Researcher: The target is a four helix bundle protein.

Target sequence: MNLGEKVWQVVNKWNYFSKDTVGKQLVRAADSISANLSEGFGRFHFKENKQFCYYSRGSLYETKTWLQKAHNRGLITNKDYSALQNNIETIAIKLNKYINTIGKK

Starting minibinder: RDHDDDDDEEGEARAVKLLAAAMDELAAKLKKAGVDPKAAAARLDVLSRAVEHLVREHDDDDDPERAFRRVERIAEQFEDEFEDLIELMRDL

Here is the predicted structure of the unmutated complex.
């Protein structure tokens, strides 16, 4: 299961207050990672594509922060938190690799 | 054997056929990975234009196999970019 779906499934179980506060921010940030990549990939110029990849990387770090807040507030288990943070680390590595391959000749 | 203009055009025709096959395969992979079809088409247009530019810069005196290898290298570079995106999108 990918990061966006894992985040959705976790947040979907929370009470209304947590969904409407932390959940809103977390889901938006996590979904923005792929949304920014798709937007950049559709750009004709490599420089524009890279800029959207940088936006995606920003959303990745925002997701990491909201996950830590959710964990500190008791909204996710230690097991789920560790798994999601490992997924984020893997994504960060792959995103940086993708950024470096864009436009290389 | 005499391979003047026919060889150059044959190399370009093979390069176009290679490009078309690579574009079809890459489009299918991108769709399976959840990439928007219009974004995929736009990126593949960049590949097509890069190949056109490369072929025009090196069409003089080049044999058809050298032209084919140049197109192959460009297609492979775009495939690497696409594979990196595809692996990334699978995790997202």
């Amino acid at each position: 299961m990918n990061l966006g779906e894992k985040v959705w499934q976790v947040v979907n179980k929370w009470n209304y207050f947590s969904k409407d506060t932390v959940g809103k921010q977390l889901v938006r940030a996590a979904d923005s990672i792929s949304a920014n990549l798709s937007e950049g990939f559709g750009r004709f110029h490599f420089k524009e594509n890279k800029q959207f990849c940088y936006y995606s990387r920003g959303s990745l770090y925002e997701t990491k922060t909201w996950l830590q807040k959710a964990h500190n507030r008791g909204l996710i288990t230690n097991k789920d938190y560790s798994a999601l943070q490992n997924n984020i680390e893997t994504i960060a590595i792959k995103l940086n690799k993708y950024i470096n391959t864009i436009g290389k000749k | 054997r005499d391979h003047d203009d026919d060889d150059d055009e044959e190399g370009e025709a093979r390069a176009v056929k290679l490009l078309a096959a690579a574009m079809d395969e890459l489009a299918a992979k991108l769709k399976k990975a959840g990439v928007d079809p219009k974004a995929a088409a736009a990126r593949l247009d960049v590949l097509s234009r890069a190949v056109e530019h490369l072929v025009r810069e090196h069409d003089d005196d080049d044999d058809p196999e050298r032209a084919f290898r140049r197109v192959e290298r460009i297609a492979e570079q775009f495939e690497d970019e696409f594979e990196d995106l595809i692996e990334l999108m699978r995790d997202l």

Modeller: All structures and binding outcomes here are computed predictions, not laboratory measurements.

Researcher: What do R90Q and D91T do in the binder's third helix?

Modeller: The pair scores about level with the starting design and is dropped. Position 90 only grazes target Asn2 either way. Thr91 keeps the backbone hydrogen bond to target Leu3 but loses Asp91's packing on target Ile91 and its salt bridge to Lys94, so that bridge seems dispensable.

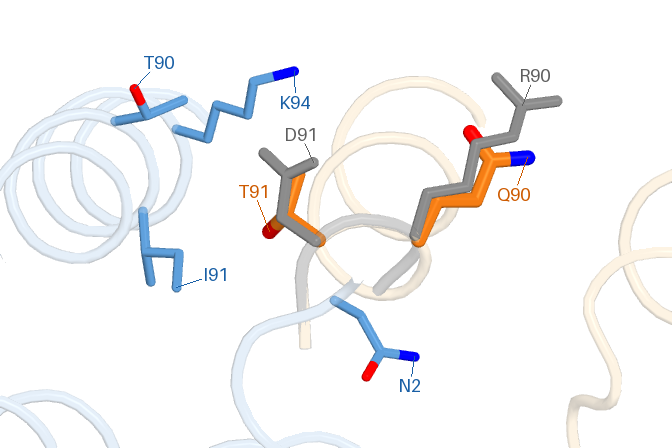
R90Q and D91T near target Asn2, Thr90, Ile91 and Lys94, with old side chains gray, new ones orange and target residues blue. Only one of the repeated predictions is pictured each time, with dashes for its possible hydrogen bonds; the description keeps to bonds found in a majority of the models.

Researcher: What about D91P with L92Y, at the binder's C-terminus?

Modeller: That scores far below the start, with no reliable binding pose. Originally, both residues make backbone hydrogen bonds, to target Leu3 and Gly4, and Leu92 rests on target Ile33, Ser34 and Ile91. Proline may distort the helix end, or tyrosine may be too bulky.

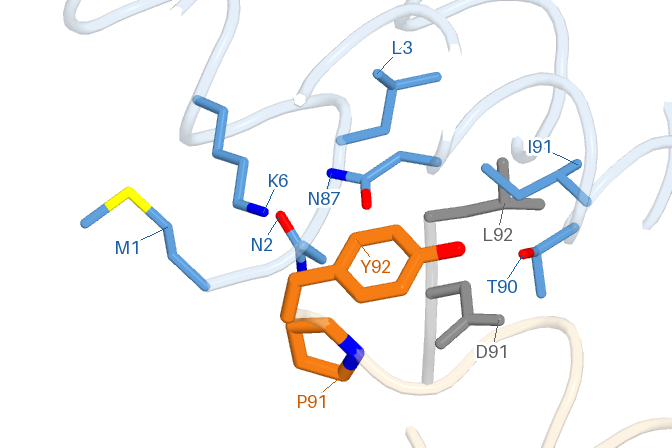
D91P and L92Y overlaid on the earlier pose, near target Asn2, Leu3 and Ile91.

Researcher: And L88E with M89I, in helix 3?

Modeller: Again far below, and the binder's placement becomes uncertain. Leu88 normally nestles among target Leu37, Lys94, Leu95 and Tyr98, while Met89 touches target Ser34 and Leu37. Burying a charge in that largely hydrophobic site is plausibly costly, though the branched isoleucine could contribute.

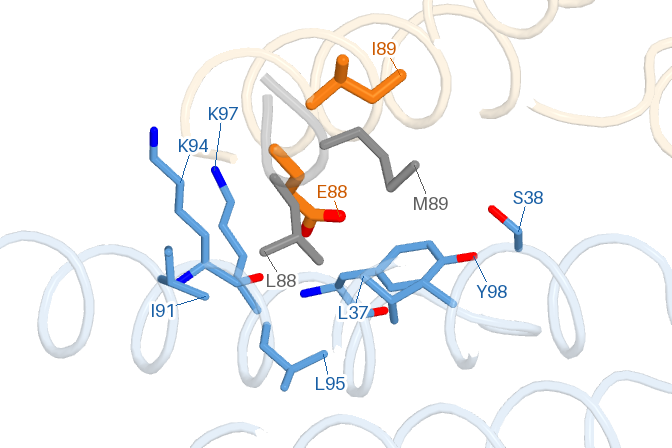
L88E and M89I overlaid on the earlier pose, near target Leu37, Leu95 and Tyr98.

Researcher: How does E81D fare, earlier in that helix?

Modeller: It scores below the start. Glu81 lies against target Tyr98 and Ile102, which the shorter aspartate only brushes. Binder Asp84 also loses its salt bridge to target Lys97, among other shifts. With the charge unchanged, reach appears to matter.

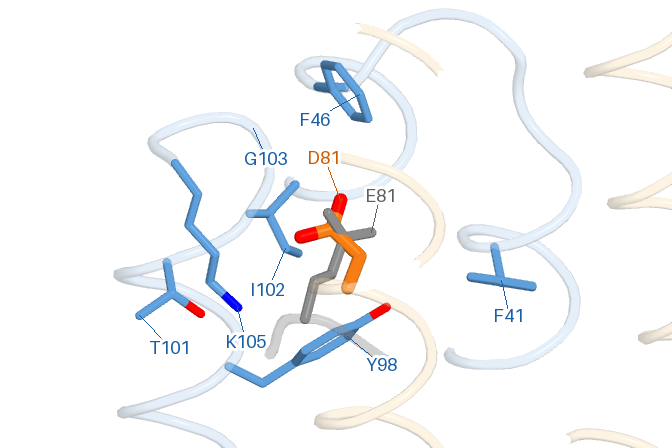
E81D near target Tyr98, Thr101 and Ile102.

Researcher: What happens with L88M alone?

Modeller: Methionine scores below leucine, although it meets the same target residues. Elsewhere, binder Glu87 gains contact with target Lys94, and binder Phe78 loses target Phe46. Leucine's branched shape may fit better, but the contacts don't settle it.

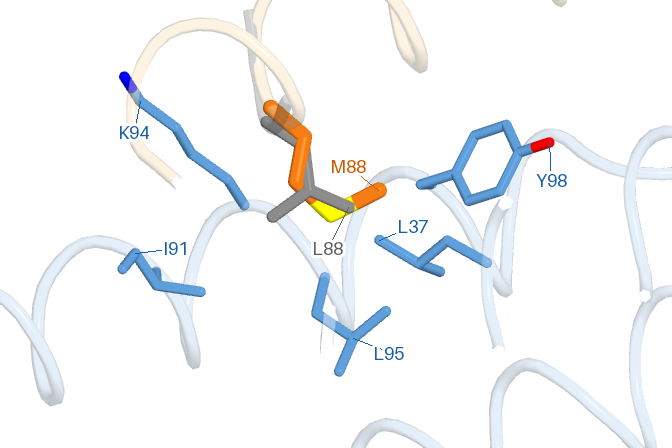
L88M among target Leu37, Lys94, Leu95 and Tyr98.

Researcher: Take A50V, in the binder's second helix.

Modeller: It scores about the same as the start and isn't kept. Neither side chain touches the target consistently, so the added bulk probably has nothing to press against.

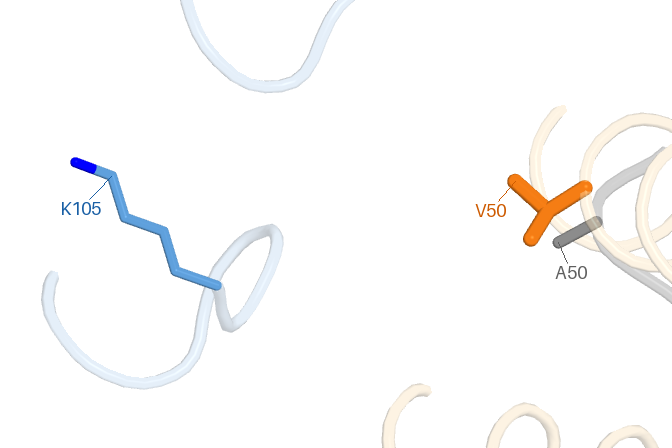
A50V with target Lys105.

Researcher: What does the round with F78W and L88Q give?

Modeller: It scores far below the start, and no dependable pose emerges. Phe78 had leaned on target Phe46, where tryptophan needs more room, and glutamine brings a polar amide into Leu88's hydrophobic site. Either could be responsible.

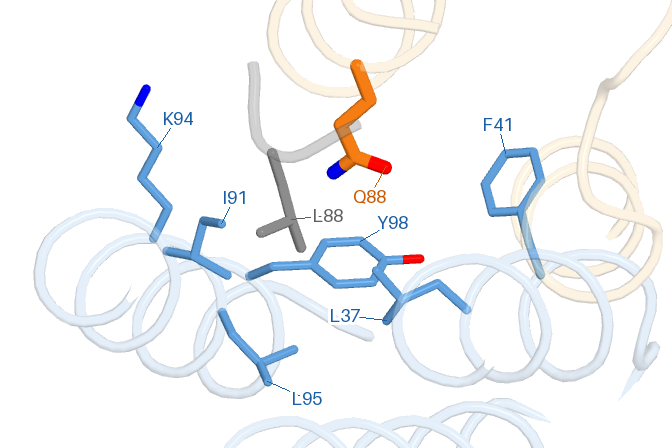
L88Q overlaid on the earlier pose, near target Leu37, Leu95 and Tyr98.

Researcher: And L85Y, also in helix 3?

Modeller: This scores far above the start and becomes the best design so far. Leu85 touches target Phe41 and Tyr98, and tyrosine keeps both while reaching target Leu37. The larger ring likely fills the space between these hydrophobic side chains more completely.

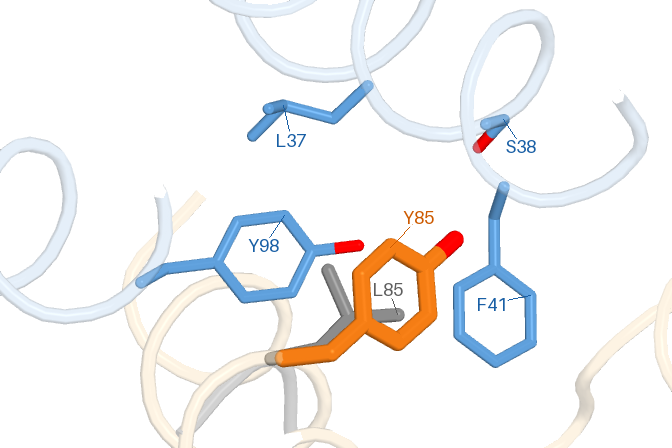
L85Y among target Leu37, Ser38, Phe41 and Tyr98.

Researcher: With Tyr85 in place, what about V46Q in helix 2 and D80E in helix 3?

Modeller: Together they score above the best design so far, and both are kept. Gln46 retains valine's packing on target Phe44 and Phe46 and adds a hydrogen bond to Phe44's backbone. Where Asp80 only skims target Thr101, Glu80 packs against it and forms a salt bridge with target Lys104. Binder Arg43 loses its hydrogen bond to target Arg43's backbone. Longer reach may help at either position, but neither substitution is isolated.

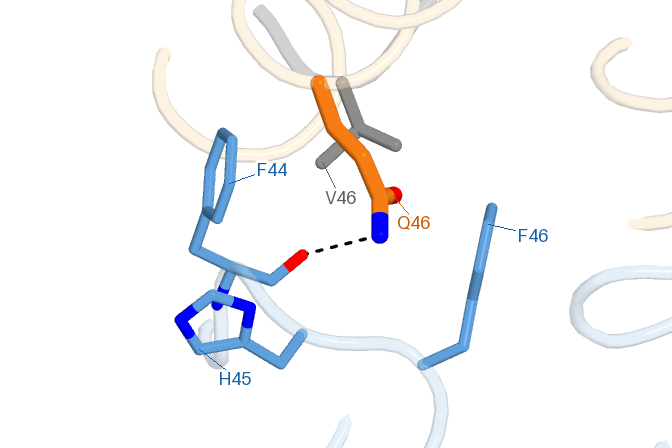
V46Q beside target Phe44, His45 and Phe46.

Researcher: How does R43K, in helix 2, do with Y85T?

Modeller: Far below the best design so far, with no trustworthy pose. Binder Arg43 and Tyr85 both cover target Phe41 beforehand. Threonine is probably too small to bridge target Leu37, Phe41 and Tyr98, though the lysine may share the blame.

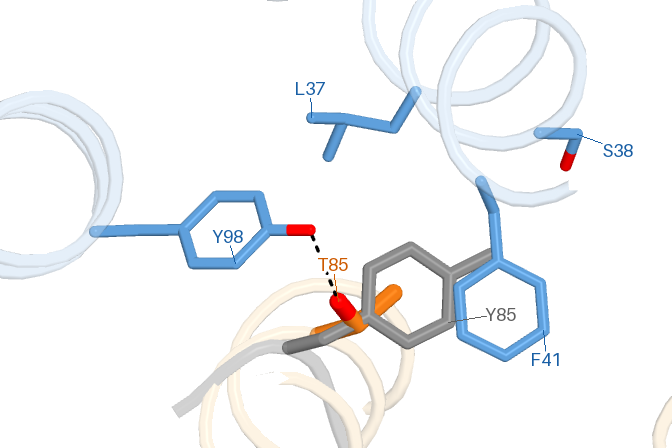
Y85T near target Leu37, Phe41 and Tyr98.

Researcher: What about D91E alone?

Modeller: It scores on a par with the best design so far, which stays. Glutamate preserves aspartate's contacts and adds target Thr90. Binder Gln77 picks up target Lys105, while binder Leu92 loses its backbone bond to target Gly4, so gains and losses may cancel.

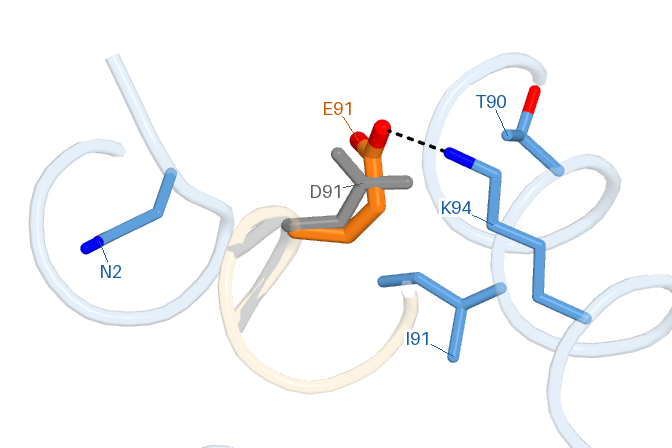
D91E near target Thr90, Ile91 and Lys94.

Researcher: And Y85T together with D91Y?

Modeller: The pair scores far below the best design so far and yields no credible pose. Tyr85's ring and Asp91's charge, which pairs with target Lys94, are both gone. Y85T is common to this round and the R43K one, which casts suspicion on threonine without isolating it.

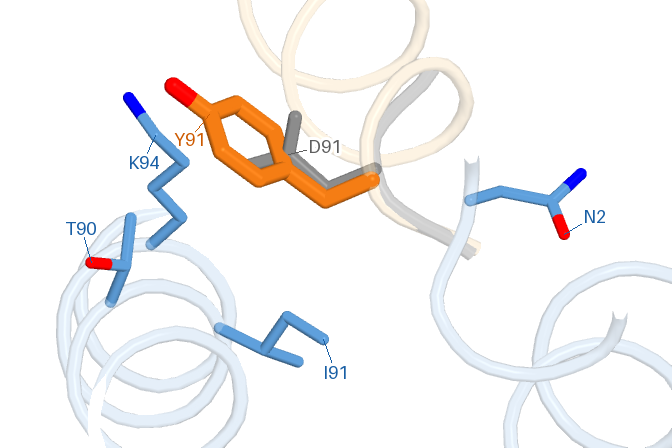
D91Y near target Thr90, Ile91 and Lys94.

Researcher: What does A42G do in helix 2?

Modeller: It scores roughly level and is left out. Alanine only grazes target Gly42 and Phe44, and glycine makes no lasting contact, so the methyl group seems to contribute little.

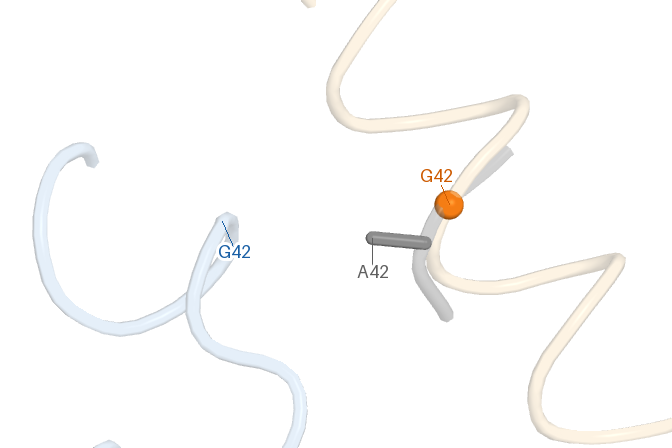
A42G beside target Gly42.

Researcher: Consider R43W with D84E.

Modeller: They score about even with the best design so far, and neither is kept. Trp43 adds target Gly42 to arginine's Phe41 contact. Glu84 keeps aspartate's links to target Lys97, Tyr98 and Thr101, and now packs on Thr101 too. Binder Gln46, however, leaves target Phe44 and Phe46, while it and binder Arg49 find new backbone hydrogen bonds. This looks like an even trade.

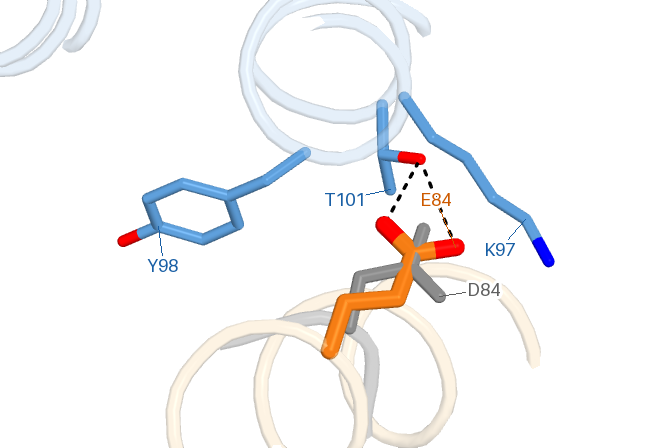
D84E near target Lys97, Tyr98 and Thr101.

Researcher: How about F82Y and Y85N, in helix 3?

Modeller: That combination scores far below the best design so far. Tyr82 stays on target Phe41, as phenylalanine does. Asn85 still touches target Phe41 and Tyr98, even hydrogen bonding to Tyr98, but loses Leu37. A small amide probably cannot replace the ring, although Tyr82's hydroxyl may also cost something.

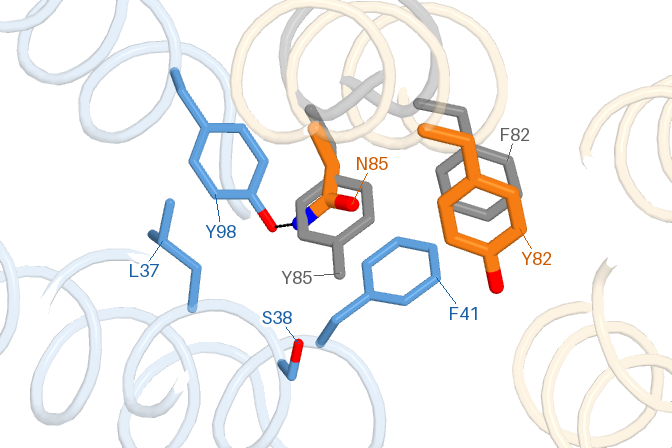
F82Y and Y85N near target Leu37, Phe41 and Tyr98.

Researcher: And D84S with D91W?

Modeller: They score above the best design so far and are carried forward. Ser84 gives up aspartate's salt bridge to target Lys97 and hydrogen bond to Thr101, bonding instead to Tyr98's backbone. Trp91 loses the bridge to target Lys94 but keeps the Leu3 backbone bond and spreads across target Asn87, Thr90, Ile91 and Lys94. Binder Leu92 trades its bond with target Gly4 for packing on Leu3. Broader packing may outweigh the lost charges, but the credit cannot be divided.

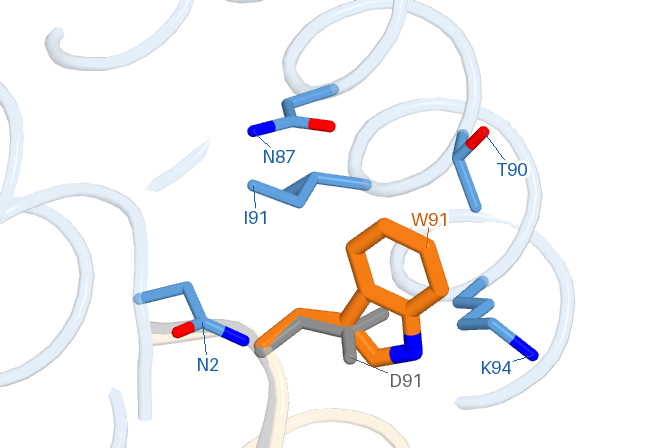
D91W against target Asn87, Thr90, Ile91 and Lys94.

Researcher: Which design is best overall?

Modeller: The one carrying V46Q, D80E, D84S, L85Y and D91W. It scores far above the start, with a confidently predicted interface.

Its sequence: RDHDDDDDEEGEARAVKLLAAAMDELAAKLKKAGVDPKAAAARLDQLSRAVEHLVREHDDDDDPERAFRRVERIAEQFEEEFESYIELMRWL

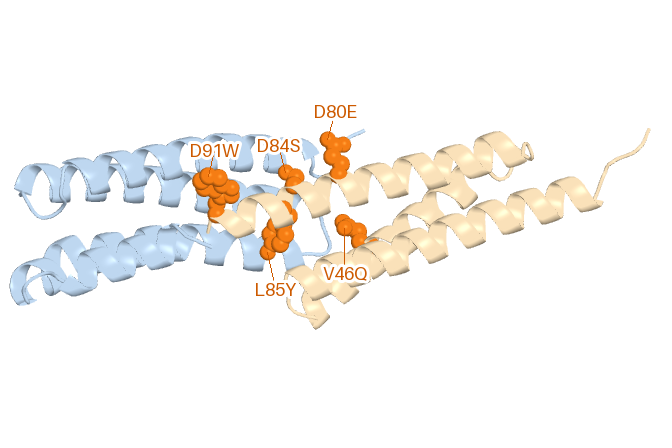
The final complex, with the target pale blue, the binder pale orange and the substituted side chains as orange spheres.

Researcher: What does this target want from a binder?

Modeller: The predictions favor hydrophobic coverage of target Leu37, Phe41, Leu95 and Tyr98, mainly from the binder's third helix. That means tyrosine at binder position 85, the clearest single gain, and leucine at 88, flanked by Phe78, Phe82, Met89 and Leu92.

Around that core, they prefer glutamate to aspartate at binder position 81, reaching target Tyr98 and Ile102. Binder Gln46 and Glu80, which engage target Phe44 and Lys104, are favored as a pair, as are the small Ser84 and broad Trp91. Salt bridges from binder positions 84 and 91 appear optional, and the substitutions at 42 and 50 matter little.

They argue against small polar residues at binder position 85, polar or charged ones at 88, and proline at 91 with tyrosine at 92, though all of that evidence comes from paired substitutions.